Student: The target is a bacterial DUF433 domain-containing protein: MSISIVAEPAPLTVDADGVIRVGGTRVTLDTIVAAFLDGATAEEIAQQYPSLDLADIYAAISYYLRHRPEVEAYLQQRRRLAEEVRRENERRFAPHGVRARLLARRQRRG

The starting design is an antibody Fv: VH: EVQLVESGGGLVQPGGSLRLSCAASGFDFSLYTISWVRQAPGKGLEWVASIAPANGNTDYADSVKGRFTISADTSKNTAYLQMNSLRAEDTAVYYCARSLPEVYLLTLWGQGTLVTVSS VL: DIQMTQSPSSLSASVGDRVTITCRASQDIDNFLAWYQQKPGKAPKLLIYSAKNLESGVPSRFSGSGSGTDFTLTISSLQPEDFATYYCQQLESSPYTFGQGTKVEIK

Tutor: Every structure and binding outcome we discuss is computed rather than measured.

Student: Numbering sequentially along the heavy chain (HC) and light chain (LC), what happens with HC Leu31Phe and LC Tyr49Trp together?

Tutor: This mutant is expected to be a weaker binder than the starting design, our baseline. Both mutations add aromatic bulk, one in CDR-H1 and one in the LC framework. Neither design has a reliable placement on the target, so contacts cannot explain the loss.

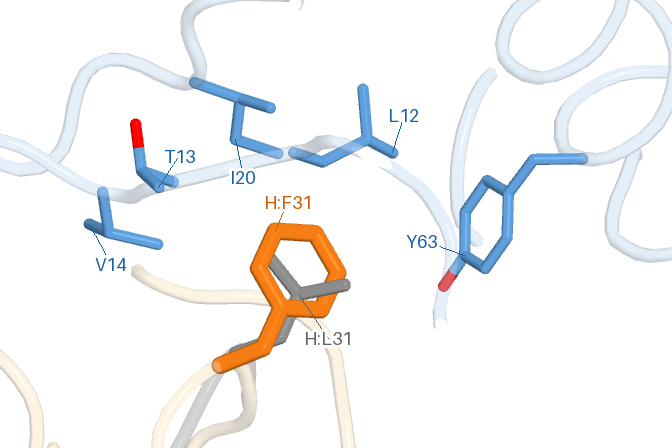
HC Leu31Phe near target Leu12, Val14, Ile20 and Tyr63, with the old side chain gray, the new one orange and target residues blue. Dashes in these pictures mark polar contacts in a single prediction; some don't hold up in repeat predictions, and the text doesn't count them.

Student: What about LC Glu92Met?

Tutor: It is less likely to bind, by the model. A negative charge in CDR-L3 gives way to a flexible, nonpolar side chain. The binding geometry is uncertain before and after, so I cannot name a lost partner.

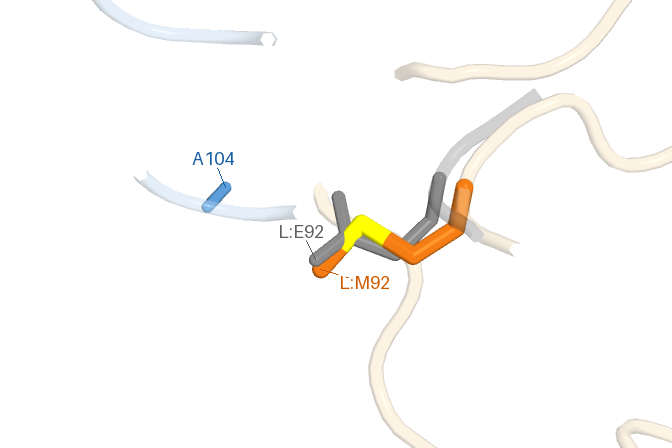
LC Glu92Met near target Ala104, with the old binder laid onto the new pose.

Student: How do HC Val103Pro and HC Leu105Val fare as a pair?

Tutor: The modelled interaction gets weaker. Both sit in CDR-H3, where proline restricts the backbone and valine has less reach than leucine. Either could matter, but they change together and there is no trustworthy pose to consult.

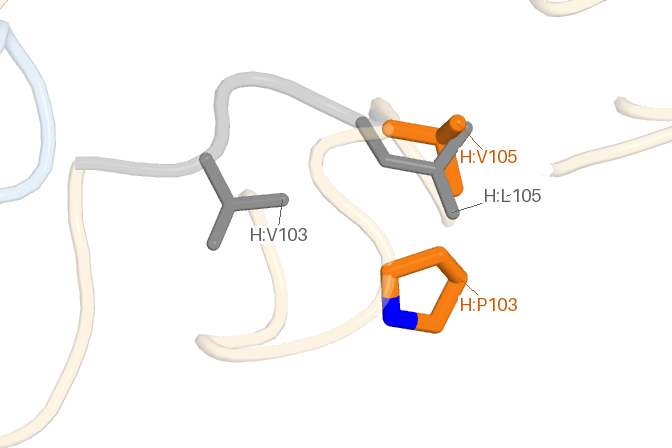
HC Val103Pro and HC Leu105Val, with the old binder laid onto the new pose.

Student: And HC Arg98Gln, at the base of that loop?

Tutor: A weaker binder is expected. Glutamine can still form hydrogen bonds, but it is shorter than arginine and uncharged. The charge or the reach may be useful here, though the complex is too poorly defined to say.

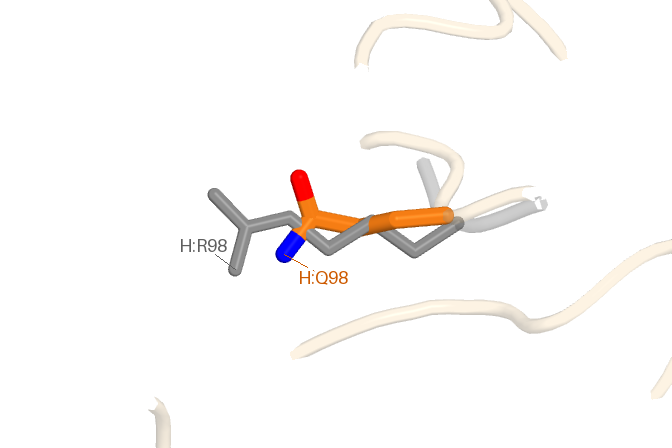
HC Arg98Gln, with the old binder superimposed on the new pose.

Student: What does HC Leu105Arg do?

Tutor: By the model, it makes binding less likely. A hydrophobic CDR-H3 side chain becomes long and charged. Valine here is also part of a losing mutant, so leucine's size and nonpolar character may both suit the position. That is an inference without dependable contacts behind it.

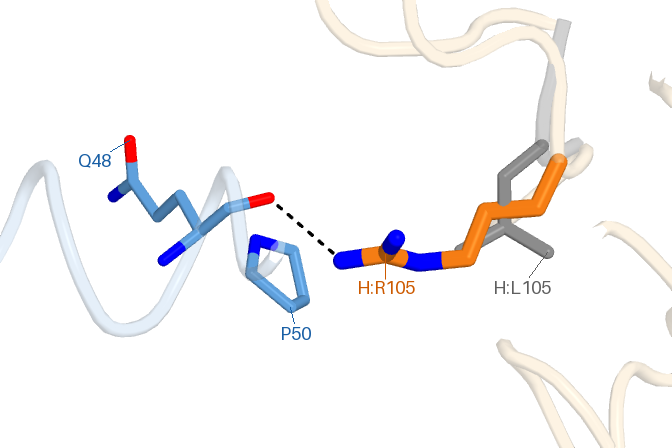
HC Leu105Arg near target Gln48 and Pro50, with the old binder laid onto the new pose.

Student: How about LC Phe32Tyr?

Tutor: The modelled interaction weakens. This adds only a hydroxyl to a ring in CDR-L1. A hydroxyl is costly to bury without a partner, but the uncertain placement leaves open whether that happens here.

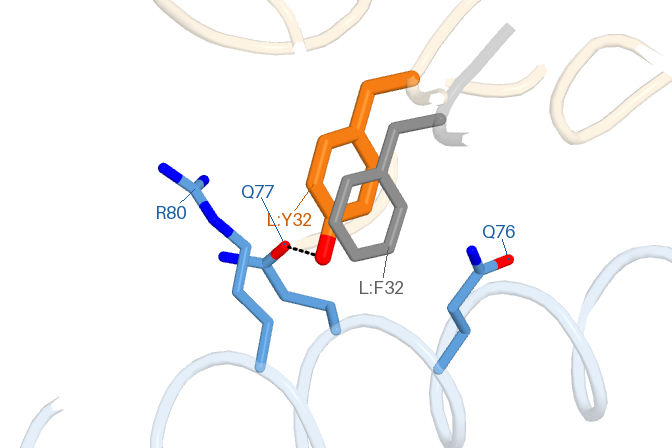
LC Phe32Tyr with target Gln76, Gln77 and Arg80.

Student: What comes of HC Thr107Asn?

Tutor: That mutant is expected to bind more weakly. Near the end of CDR-H3, a branched side chain bearing a hydroxyl and a methyl becomes an amide. Both are polar, but they differ in shape. Neither version settles on the target clearly enough to reveal a cause.

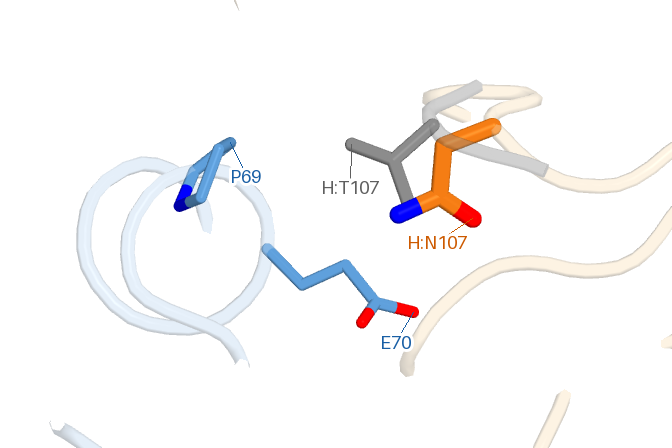
HC Thr107Asn with target Pro69 and Glu70.

Student: Suppose LC Asn31Gly is combined with LC Ser50Thr?

Tutor: The pair is less likely to bind, by the model, so the starting design remains the baseline. CDR-L1 loses an amide, and CDR-L2 gains a methyl beside its hydroxyl. With no credible pose and no single mutants, I cannot divide the blame.

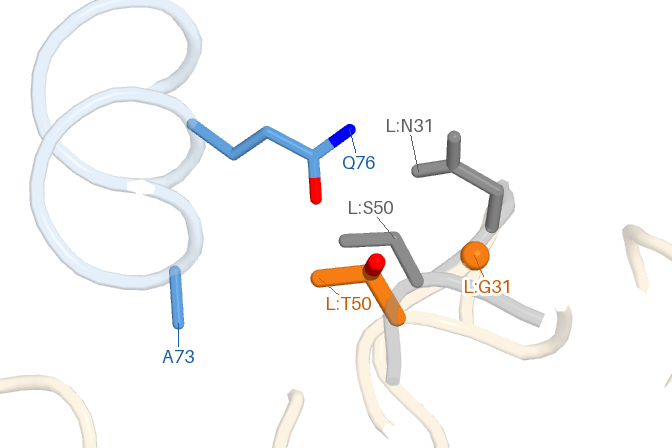
LC Asn31Gly and LC Ser50Thr with target Ala73 and Gln76.

Student: What is the effect of HC Leu100Met?

Tutor: It weakens the modelled interaction. This CDR-H3 position stays hydrophobic but trades a branched side chain for a more flexible, unbranched one. Shape may therefore matter, although the geometry is too doubtful to confirm it.

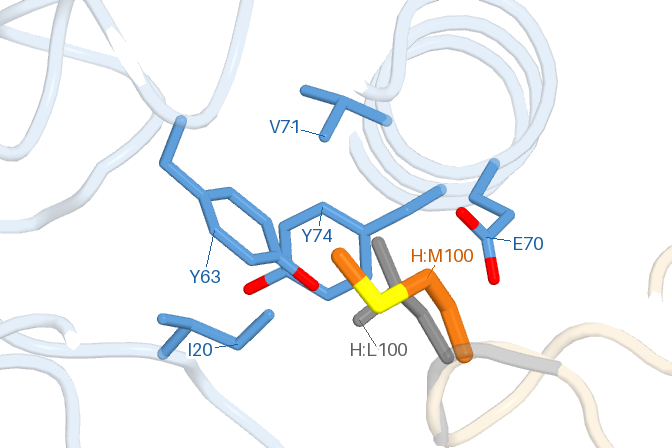
HC Leu100Met among target Ile20, Tyr63, Glu70, Val71 and Tyr74.

Student: And HC Glu102Gly?

Tutor: This mutant is expected to be a much stronger binder, and it becomes the baseline. The glutamate version has no reliable placement, whereas HC Gly102 in CDR-H3 makes a backbone hydrogen bond to target Gln77. Glycine permits backbone angles that other residues resist, which may let the loop approach the target's helix. Removing a charge may also help, since that helix carries Glu70 and Glu72. This one mutation cannot separate those explanations.

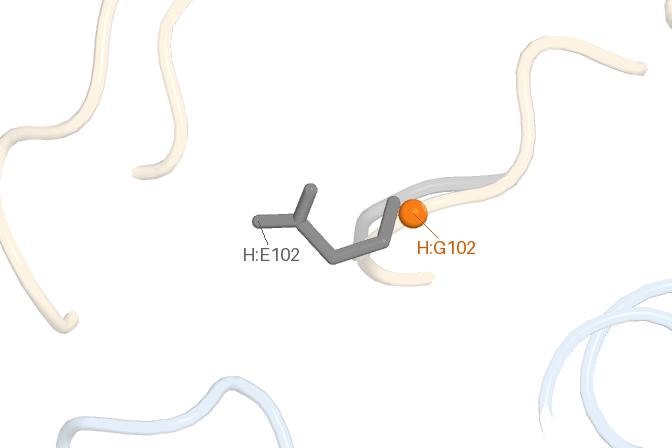
Close-up of HC Glu102Gly.

Student: On that baseline, what does LC Tyr96Trp do?

Tutor: The modelled interaction gets stronger, and the mutation is carried forward. Neither residue at this CDR-L3 position keeps a consistent contact with the target, so contacts do not explain the gain. The larger ring might support the neighbouring loops, but that is conjecture.

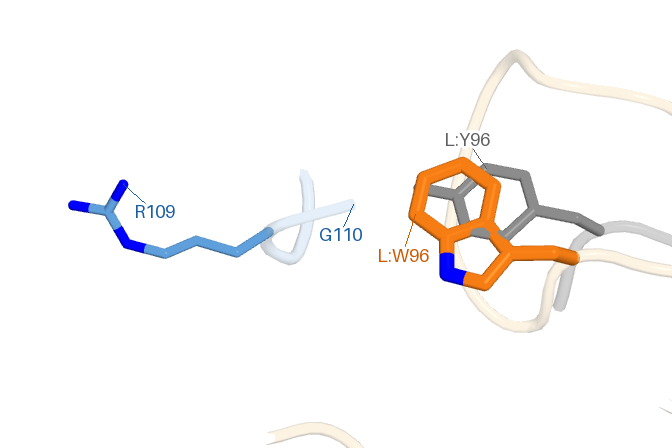
LC Tyr96Trp with target Arg109 and Gly110.

Student: How does HC Ser30Asn fare?

Tutor: It is more likely to bind, by the model, and joins the baseline. Serine and asparagine at this CDR-H1 position both just graze target Val14. Elsewhere, HC Asn55 in CDR-H2 gains a hydrogen bond to the backbone of target Asp15. The benefit may thus be indirect, through a small shift in how the loops sit.

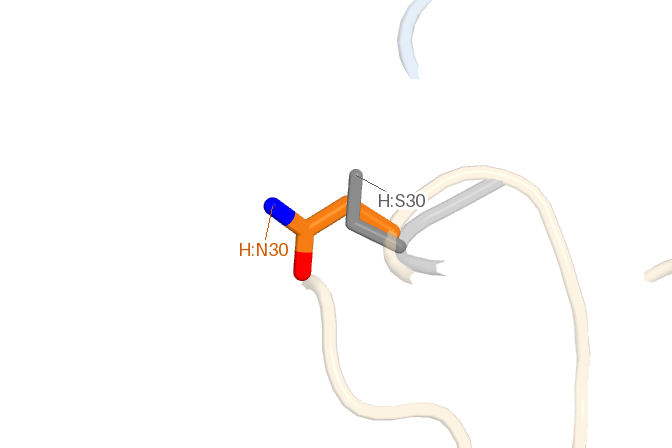
Close-up of HC Ser30Asn.

Student: What about HC Tyr104Gly together with LC Glu92Met?

Tutor: A stronger binder is expected, and both mutations enter the baseline. HC position 104 has no lasting target contact as tyrosine or glycine, so any effect there may come through the shape of CDR-H3. LC Glu92 makes a salt bridge and a backbone hydrogen bond with target Arg80. Methionine gives up the salt bridge but packs against that arginine, and its backbone bonds to target Gln77 as well as Arg80. Arginine's long hydrocarbon stem can suit a nonpolar neighbour.

LC Glu92Met alone is unfavourable in the starting design. It may need the altered baseline to be useful, or HC Tyr104Gly may supply the gain, so neither gets sole credit.

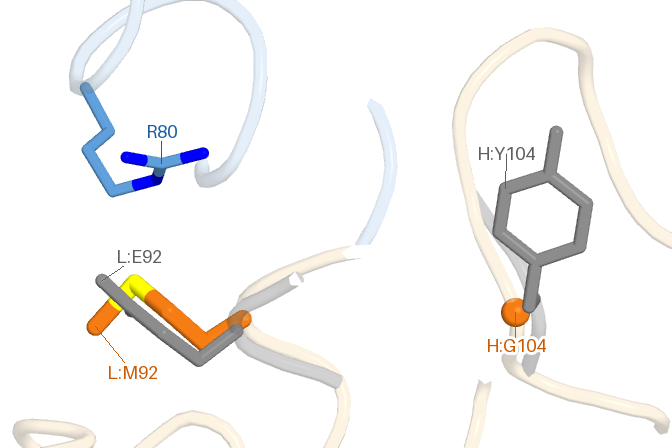
LC Glu92Met and HC Tyr104Gly with target Arg80.

Student: What happens with LC Glu55Pro?

Tutor: The modelled interaction is about the same, so the baseline keeps glutamate. In CDR-L2, glutamate only brushes target Pro69, while proline rests against it. Two proline rings can make a reasonable nonpolar contact, but the closer fit brings no evident net benefit.

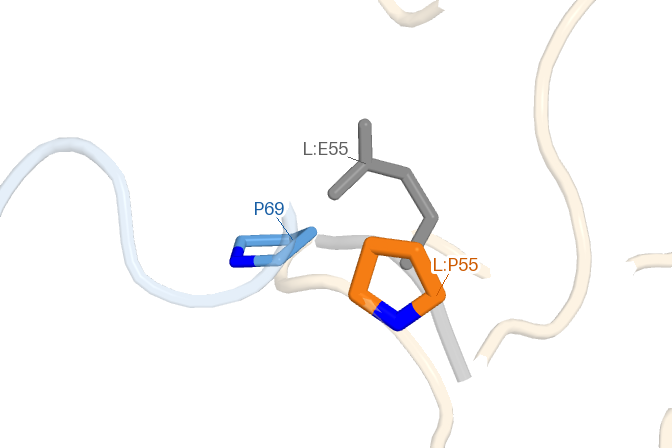
LC Glu55Pro beside target Pro69.

Student: And HC Pro101Thr?

Tutor: By the model, it is about as likely to bind, and proline stays. Proline in this CDR-H3 position lies against target Val14 and Gly18, whereas threonine meets Val14, Ile20 and Tyr74. Elsewhere, HC Asn55 loses its hydrogen bond to the target Asp15 backbone, LC Phe32 its packing against target Gln77, and LC Tyr49 its hydrogen bond to target Glu72. The new local packing may offset those losses, which suggests that none of those contacts is indispensable.

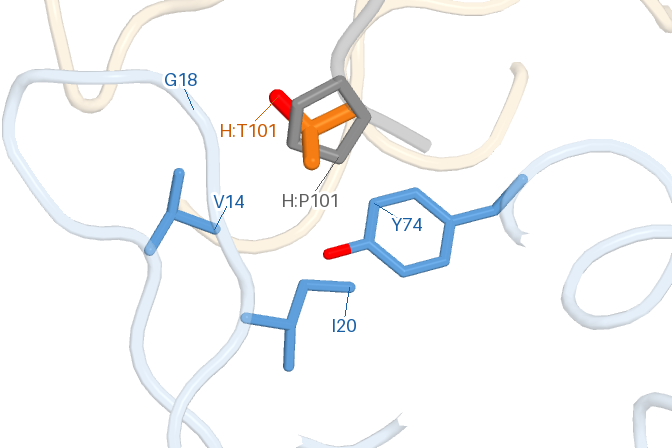
HC Pro101Thr with target Val14, Gly18, Ile20 and Tyr74.

Student: What does HC Asn30Leu do?

Tutor: Expected binding is essentially unchanged, and the baseline retains asparagine. Leucine skims target Val14, just as asparagine and serine do. Since leucine serves about as well, asparagine's advantage over serine probably does not depend on its amide. Their similar size might matter, but the direct contacts do not settle it.

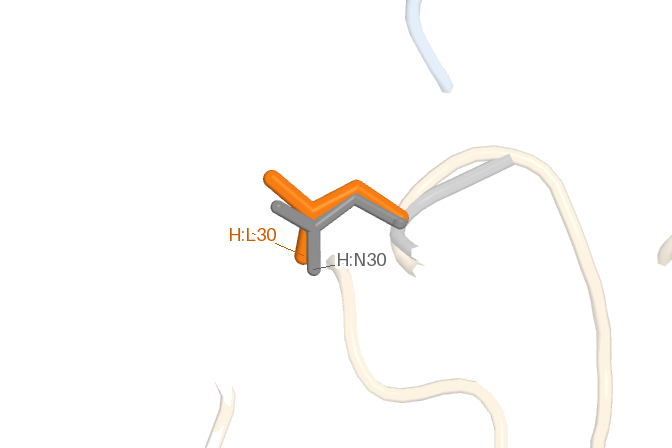
Close-up of HC Asn30Leu.

Student: Which design comes out best overall?

Tutor: The one carrying HC Ser30Asn, HC Glu102Gly, HC Tyr104Gly, LC Glu92Met and LC Tyr96Trp. It is expected to be a much stronger binder than the start, and its interface is predicted with confidence.

Its sequence is: VH: EVQLVESGGGLVQPGGSLRLSCAASGFDFNLYTISWVRQAPGKGLEWVASIAPANGNTDYADSVKGRFTISADTSKNTAYLQMNSLRAEDTAVYYCARSLPGVGLLTLWGQGTLVTVSS VL: DIQMTQSPSSLSASVGDRVTITCRASQDIDNFLAWYQQKPGKAPKLLIYSAKNLESGVPSRFSGSGSGTDFTLTISSLQPEDFATYYCQQLMSSPWTFGQGTKVEIK

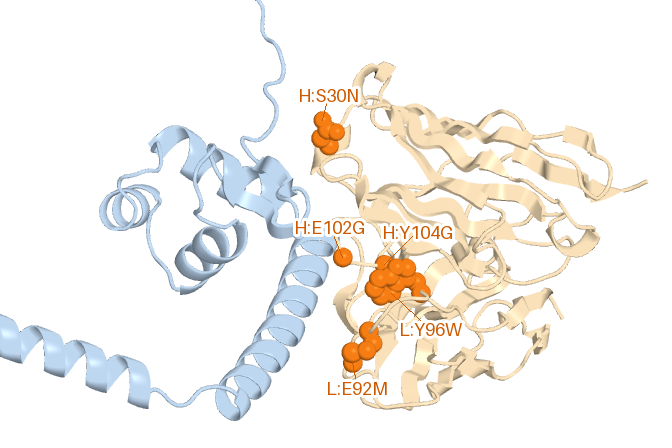
The whole final complex, with the target pale blue, the binder pale orange and side chains that differ from the start as orange spheres.

Student: So what does this target want from a binder?

Tutor: The predictions favor a hydrophobic CDR-H3 lying across the target's strands and helix. HC Leu100 packs against target Ile20, Glu70, Val71 and Tyr74. HC Val103 meets target Ala73 and Tyr74, and HC Leu105 meets target Pro69 and Ala73. Branched nonpolar side chains appear to suit these places, while HC position 101 accepts proline or threonine. HC Leu31 extends the patch over target Leu12, Ile20 and Tyr63, and HC Ala54 covers target Val14.

Around that patch, they favor matched polar partners. Target Glu70 takes a salt bridge from HC Arg98 and a hydrogen bond from HC Thr107. Target Gln76 bonds to LC Asn31 and LC Ser50, target Tyr63 to HC Tyr32, and target Glu72 to LC Tyr49. HC Asn55 and HC Asn57 reach the target backbone around Ala16. LC Phe32 lies against target Gln76, Gln77 and Arg80, with LC Met92 also against that arginine.

Student: And what should a designer avoid?

Tutor: The predictions argue against glutamate at HC position 102, where glycine gives the largest gain. They also disfavor trading HC Arg98 for glutamine, putting arginine at HC position 105, and even mild swaps at HC Leu100, HC Thr107 and LC Phe32. Those losses come from designs with uncertain poses, so linking them to the final contacts is an inference. Overall, the predictions favor keeping those contact side chains, with glycine between them in CDR-H3, where it may let the loop fit the target.